# Minibinder substitutions against 40S ribosomal protein S7

Target sequence: MSIATKILRTANAPTTSPDETETSVAQALLDLENNVPELKAELRPLQISAAREVDVRGGKKAIVVFVPVPQVKAYRKVQQRLTRELEKKFSDRHVVFVAQRRMLSRPTRNSRTKQKRPRSRTLTNVHEKILEDLVFPTDITGKRTRVATDGSKLLKVFLDPKDATSLEYKLDSFSSVYRRLTGKDVVFEFPTAQE

Starting 93-residue binder: NKEEKKIVKYFTSYLKQIAAQIKFLEEDDDDEFKEENILYVEERIKELEELLKELKKKSKKISRKDFEKLLKRIKKLKKKLKKILKKLKKKRQ

Structure prediction before any mutation:
């Protein structure tokens, strides 16, 4: 199979030819499909919609892999193994997966459209789904919005302390990716256990 | 002959990929992403239509038996996708 069959433009994905990052991720998927027998059957049908490189504090970079929404469940079945293998190939980068979702325009008052936008396509819901995608397989246990005196907002997202060891090294990447995708600031925290 | 085998392999592999992608839709009972699933099915149908056009352009470069086998497979997958699309459009949400 060629790299072209691993890239499927969906929703708001760019319609342009694949760039270097997208080509590298698609090639890595093909390499894993061909060279890692336990993943071959599961990776064969999987595609990406896009891929972006995001700068993270400390000179580190992250790769955001955008996946077609109908393939999300299939990705989740292999995501831990796939993430390990991709981070081996891109050893200086964290790899995160986000579903490529479409947002519908808000109806105007003069519009003949009487149908309400599905909740799955509102800006707020898409941003919440991005958070869930970033931290998968960990669940979000709580969220709070802090508003500074100057009106700026910071979203605090609380994660299960059981996953602190496995996720702690990625939190800066999650925050950087979320800001890149949404323009909003977020901090991920593990609640402190009571003594 | 080598070129012919490459062409048949290309279409066979591509159709196998699409068949597996159709299977994702058959296994998914969740209506939360109904609209995304509709768009996905519509894109798969367009992709099969383009693949059909490509196959017809290469009909002289492959055997008649291989051409007809691939053509039948494309039509079967397209019919299956249209069935899925009809079911998706019937559901509310």
């Amino acid at each position: 199979m060629s790299i072209a069959t691993k890239i499927l433009r969906t929703a708001n994905a760019p319609t342009t030819s694949p760039d270097e990052t997208e080509t590298s991720v698609a090639q890595a998927l093909l390499d894993l499909e061909n060279n890692v027998p336990e993943l071959k059957a599961e990776l064969r049908p999987l595609q990406i919609s896009a891929a972006r490189e995001v700068d993270v504090r400390g000179g580190k970079k992250a790769i955001v892999v955008f996946v077609p929404v109908p393939q999300v469940k299939a990705y989740r079945k292999v995501q831990q193994r796939l993430t390990r293998e991709l981070e081996k190939k891109f050893s200086d980068r964290h790899v995160v997966f986000v579903a490529q979702r479409r947002m519908l325009s808000r109806p105007t008052r003069n519009s003949r459209t009487k149908q309400k936008r599905p909740r799955s396509r509102t800006l707020t819901n898409v941003h919440e789904k991005i958070l869930e995608d970033l931290v998968f397989p960990t669940d979000i246990t709580g969220k709070r919005t802090r508003v500074a005196t100057d009106g700026s907002k910071l979203l605090k997202v609380f994660l299960d302390p059981k996953d602190a060891t496995s996720l702690e090294y990625k939190l800066d990447s999650f925050s950087s990716v979320y800001r890149r995708l949404t323009g909003k600031d977020v901090v991920f925290e593990f609640p402190t256990a009571q003594e | 002959n080598k070129e012919e085998k490459k062409i048949v392999k290309y279409f066979t592999s591509y159709l196998k990929q699409i068949a597996a992608q159709i299977k994702f839709l058959e296994e998914d009972d969740d209506d939360e992403f109904k609209e995304e699933n509709i768009l996905y099915v519509e894109e798969r149908i367009k992709e099969l239509e383009e693949l059909l056009k490509e196959l017809k352009k290469k009909s002289k470069k492959i055997s008649r038996k291989d051409f007809e086998k691939l053509l039948k497979r494309i039509k079967k997958l397209k019919k299956k996708l249209k069935k899925i699309l009809k079911k998706l459009k019937k559901k509310r949400q």

The site on this eukaryotic protein combines nonpolar residues (L8, P45, V69, P70) with basic ones (R44, K73, K77, R101, R102, R121). All structures and binding changes here are computed, not measured. Each design modifies the best binder so far, called the template, and is compared with it.

## 1. E35→M, E36→Y

Both glutamates lie in the binder's second helix. The starting binder has no reliable pose, so their contacts are unknown. Predicted binding strength shrinks. The variant is not reliably placed either, leaving no contacts to explain the result.

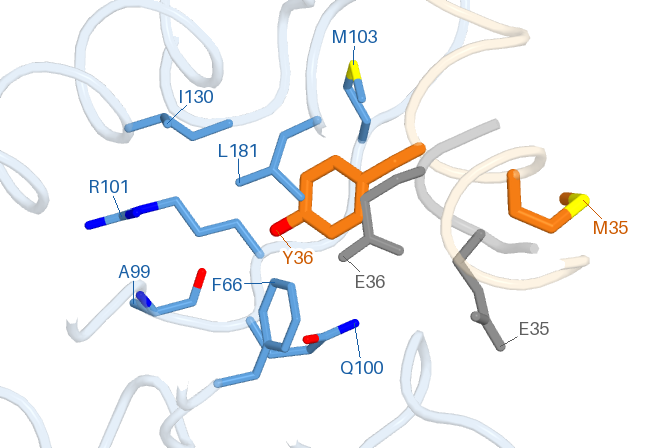
E35→M and E36→Y near target Q100 and R101, old binder overlaid on new, with old side chains gray, new ones orange and target residues blue. Only one of the repeated predictions is pictured each time, with dashes for its possible hydrogen bonds; only those that persist from model to model count as bonds in the text.

## 2. K9→N, F33→E

K9 is in the first helix and F33 in the following loop, neither with known contacts. The computed verdict is beneficial, and this becomes the template. The binder now docks, with E33 against target V69 and salt-bridged to R121, while N9 makes no consistent contact. Added negative charge plausibly suits this basic patch, though neither substitution is tested alone.

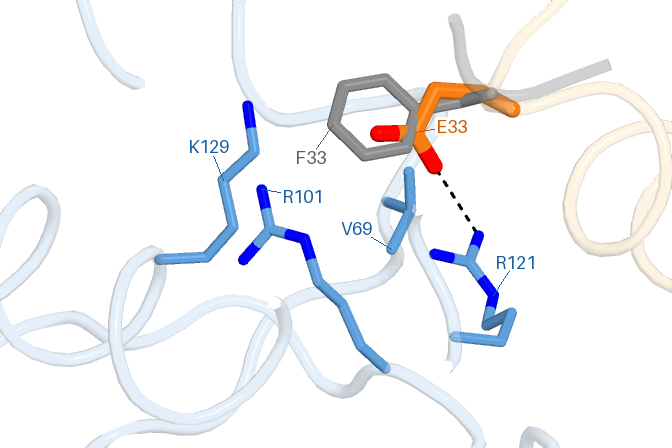
F33→E with target V69, R101 and R121.

## 3. E35→L, E36→K

E35 forms a salt bridge with target R102. E36 touches target V69, pairs with R121 and hydrogen-bonds to the R102 backbone. The predicted outcome is a large loss of binding. No dependable pose remains, probably because two acids facing arginines give way to a hydrocarbon and a positive charge.

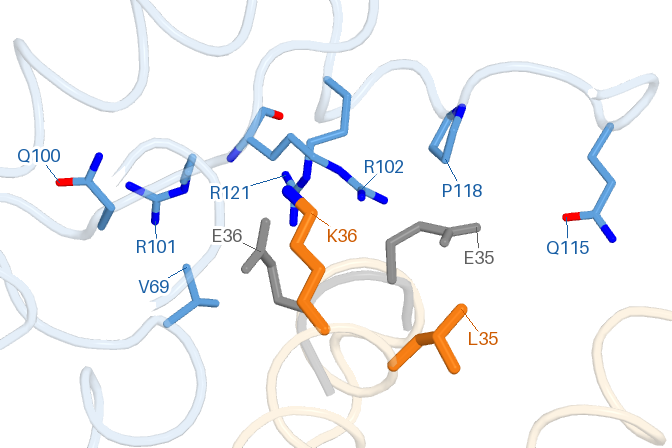
E35→L and E36→K overlaid on the template's pose, near target R102 and R121.

## 4. Q17→M, E35→D

Q17, in the first helix, hydrogen-bonds to the backbone of target R44, and E35 pairs with target R102. The predicted consequence for complex formation is a gain, and both substitutions are kept. M17 rests on target T5 and R44, D35 bridges both R102 and R121, and binder E36 gains a salt bridge to R102. Nonpolar packing and better charge pairing may both contribute.

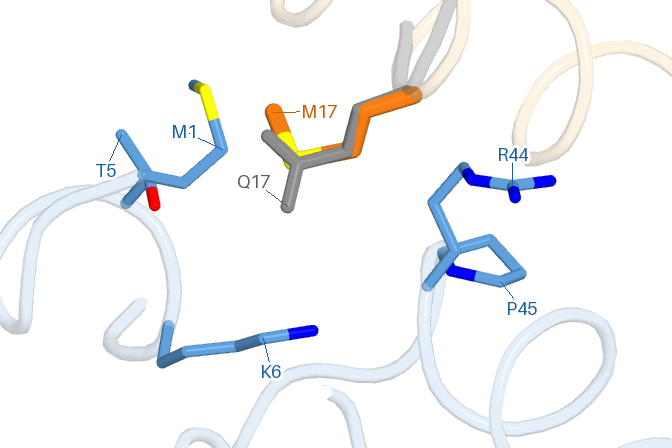
Q17→M with target T5, R44 and P45.

## 5. D35→Y

D35 pairs with target R102 and R121. This binder is expected to bind far more weakly than the template. It loses its defined pose, suggesting that a bulky neutral ring cannot replace a small acid beside these arginines.

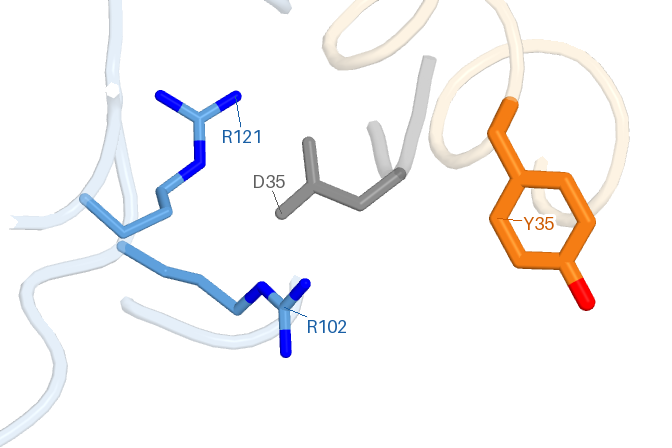
D35→Y overlaid on the template's pose, with target R102 and R121.

## 6. Q21→G, E36→F

Q21, in the first helix, lies against target P45 and hydrogen-bonds to its backbone and to Q47. E36 contacts target V69 and R102. Modelled binding strength drops sharply, and placement becomes uncertain. Glycine removes the side-chain hydrogen bonds and may loosen the helix, while phenylalanine has no polar group. Either could be responsible.

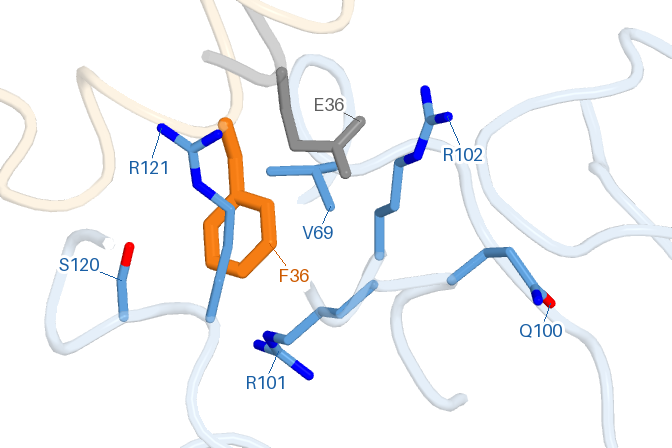
E36→F with target V69, R102 and R121.

## 7. E27→D, E36→N, Y40→R

E27 has no regular partner, and E36 contacts target V69 and R102. Y40, in the second helix, lies on target L8, P70 and Q71, hydrogen-bonding to the last. The computed verdict is strongly detrimental, with no reliable pose. Likely causes are the lost acid at 36 and a positive charge on a largely nonpolar patch.

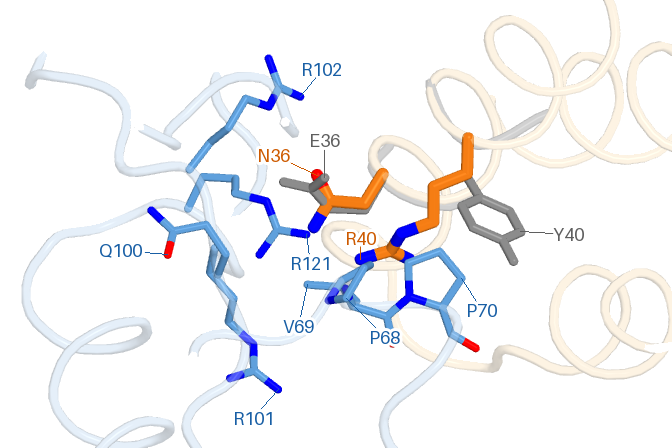
Y40→R and E36→N overlaid on the template's pose, near target P70 and R102.

## 8. L25→F, D28→Y, E43→M

L25 and E43 only graze target P70 and L8, respectively, while loop residue D28 pairs with target K73. The outcome is a predicted loss of binding. F25 and M43 pack more fully, and Y28 touches target K73 and hydrogen-bonds to K77. The missing salt bridge, along with packing lost by binder Y14, F24 and Y40, may outweigh these additions.

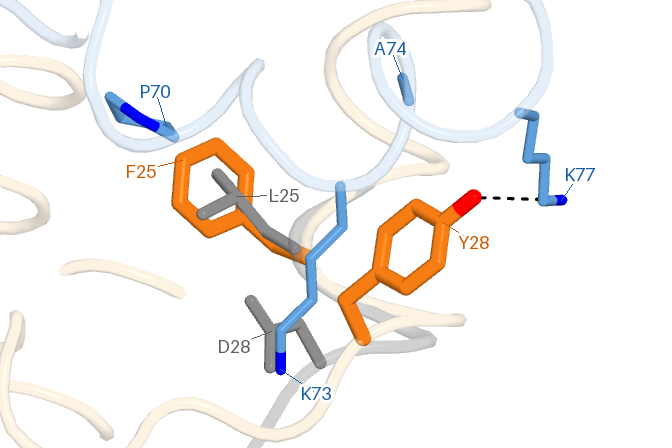
D28→Y and L25→F with target P70, K73 and K77.

## 9. N37→K

N37, in the second helix, just brushes target P70. Complex formation is predicted to improve, so K37 joins the template. Lysine packs against P70, probably helped by its longer hydrocarbon stem. First-helix contacts also rearrange, so the benefit may not be purely local.

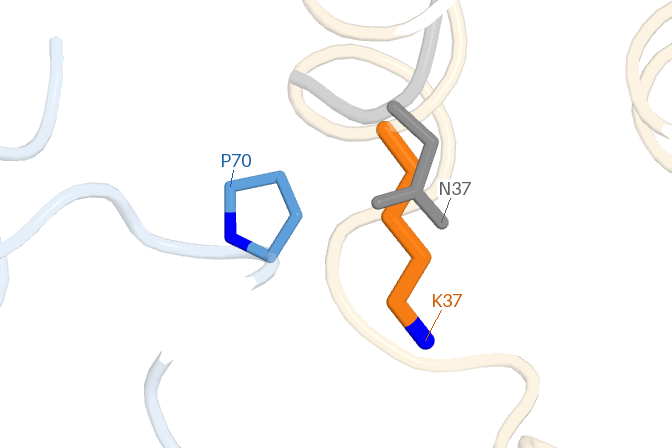
N37→K with target P70.

## 10. L25→Q, K37→Y

L25 lightly contacts target P70, and K37 rests on it. This binder is expected to bind more weakly than the template. Q25 still grazes P70, and Y37 reaches both V69 and P70, so the contacts do not explain the decline.

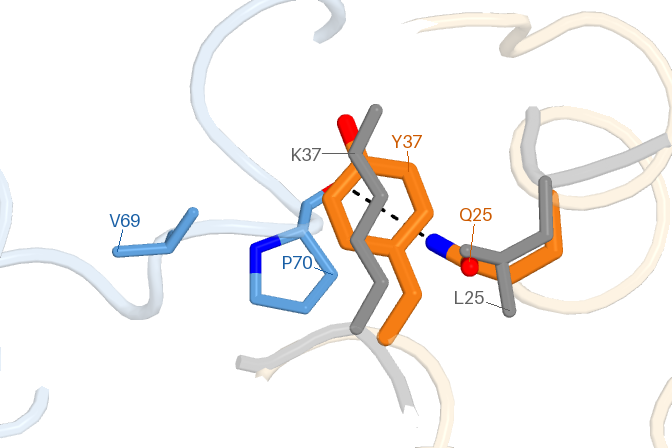
K37→Y and L25→Q with target V69 and P70.

## 11. A20→G

A20, in the first helix, sits against target R44 and P45. Predicted binding strength persists, and the template is unchanged. G20 keeps only slight contact with P45, but binder M17 now packs there and E27 pairs with target K77, perhaps compensating for the missing methyl group.

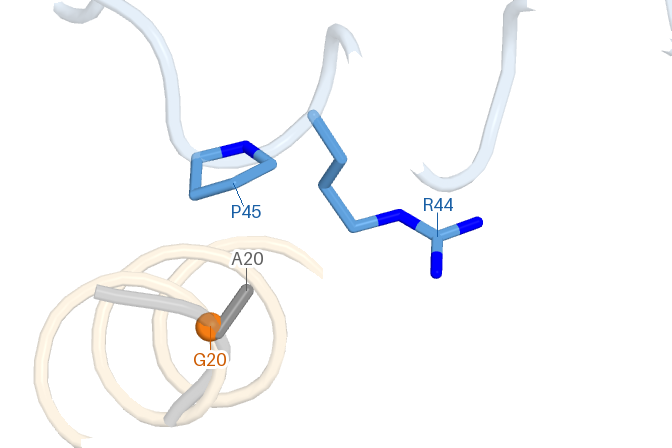
A20→G with target R44 and P45.

## 12. Q21→I, D35→F

Q21 hydrogen-bonds to target P45 and Q47, and D35 pairs with target R102 and R121. The computed verdict is severely detrimental, with no settled pose. Neither new side chain can make those polar interactions. Since an aromatic at 35 is already damaging alone, the cost of I21 remains unclear.

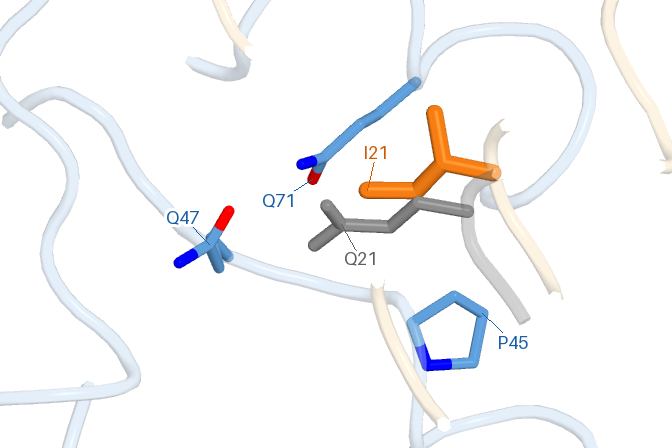
Q21→I overlaid on the template's pose, with target P45, Q47 and Q71.

## 13. F24→I, Y40→F

F24, in the first helix, touches target P45, A74 and K77. Y40 covers target L8 and P70 and hydrogen-bonds to Q71. The predicted outcome is a gain in binding, and both substitutions carry forward. I24 retains P45 and A74, and F40 retains L8 and P70. The hydrogen bond appears dispensable, but fewer contacts do not themselves explain a gain.

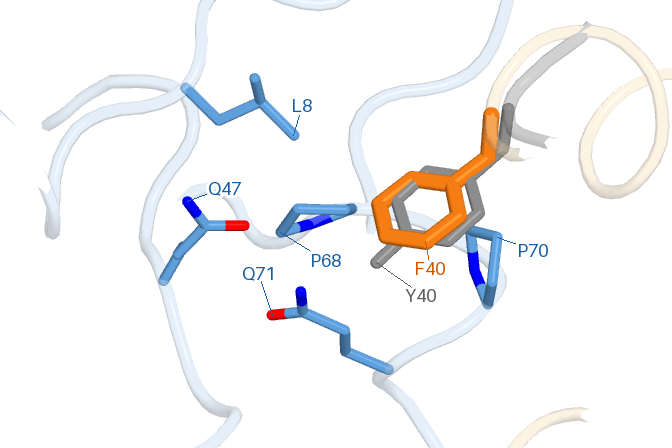
Y40→F with target L8, P70 and Q71.

## 14. K37→P

K37 lies against target P70. The modelled effect on complex formation is a loss. P37 hardly reaches P70, binder E33 leaves target V69, and binder E36 loses its polar bonds to target R102. Proline lacks a backbone NH and probably distorts this helix.

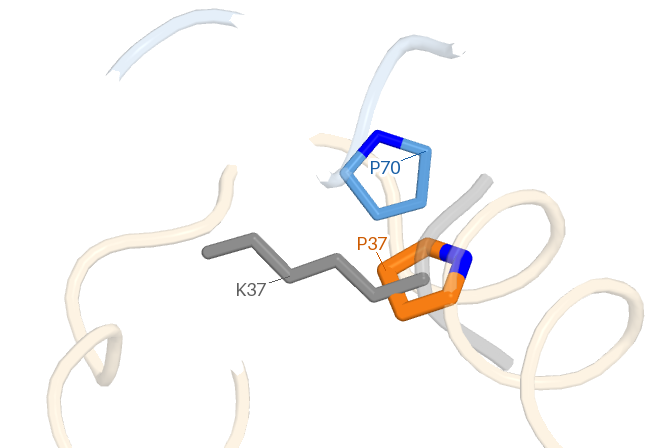
K37→P with target P70.

## 15. F40→M, R92→Q

F40 covers target L8 and P70, while R92, near the binder's C-terminus, has no stable contact. This binder is expected to bind about as strongly as the template, which stays. M40 keeps both contacts and adds target Q71, and Q92 remains unengaged. A flexible nonpolar chain apparently serves as well as the ring.

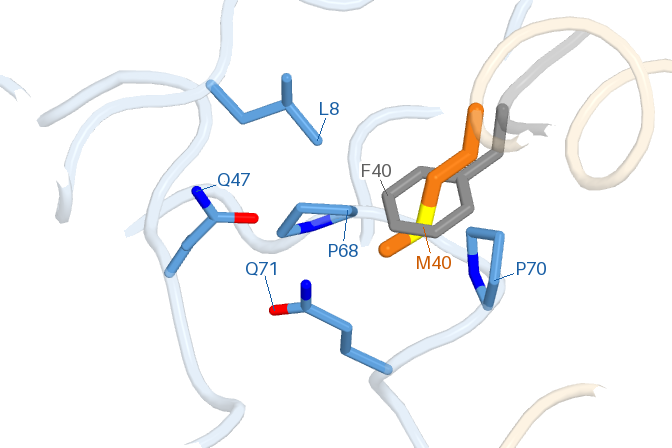
F40→M with target L8, P70 and Q71.

## 16. A20→G, D30→E, E36→Y

A20 touches target R44 and P45, and loop residue D30 pairs with target K73. E36 contacts target V69 and holds R102 through a salt bridge and a backbone hydrogen bond. Predicted binding strength grows, and all three substitutions are kept.

G20 only skims P45, and E30 touches K73 without a salt bridge. Y36 keeps V69 and the backbone bond and adds packing on target R101, although both it and binder D35 lack the R102 salt bridge. Tyrosine's combination of ring and hydroxyl may help, but its effect is not isolated, and it also appears in the weaker design 1.

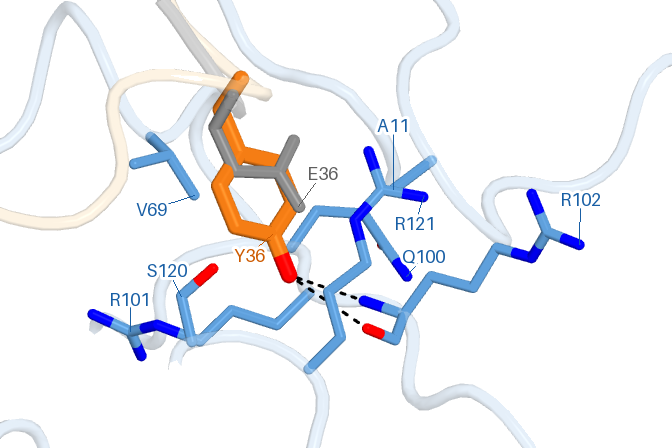
E36→Y with target V69, R101 and R102.

## What the predictions favor

Design 16 is the best overall, with a confidently modelled interface and far better predicted binding than the start.

Final sequence: NKEEKKIVNYFTSYLKMIAGQIKILEEDDEDEEKDYKILFVEERIKELEELLKELKKKSKKISRKDFEKLLKRIKKLKKKLKKILKKLKKKRQ

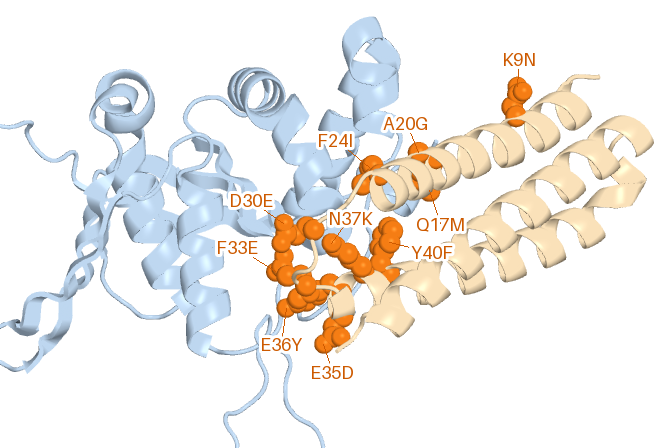
The final complex, with the target pale blue, the binder pale orange and side chains that differ from the start as orange spheres.

The predictions favor nonpolar side chains at binder positions 17 (methionine, on target T5 and R44), 24 (isoleucine, on P45 and A74) and 40 (phenylalanine or methionine, on L8 and P70). Binder Q21 supplies hydrogen bonds to target P45 and Q47, and K37 packs on target P70.

They also favor an acidic stretch facing the target's basic residues: binder E27 pairs with K77, D28 and D29 with K73, and E33 with R101. Position 35 does best as aspartate, although in the final model it packs on target P118 instead of forming salt bridges. Position 36 accommodates glutamate or, in the final context, tyrosine, each hydrogen-bonding to the target R102 backbone.

The models argue against bulky neutral residues at 35 and proline at 37. Replacing Q21, or placing positive charge at 36 or 40, also looks unfavorable, though those changes occur only alongside others.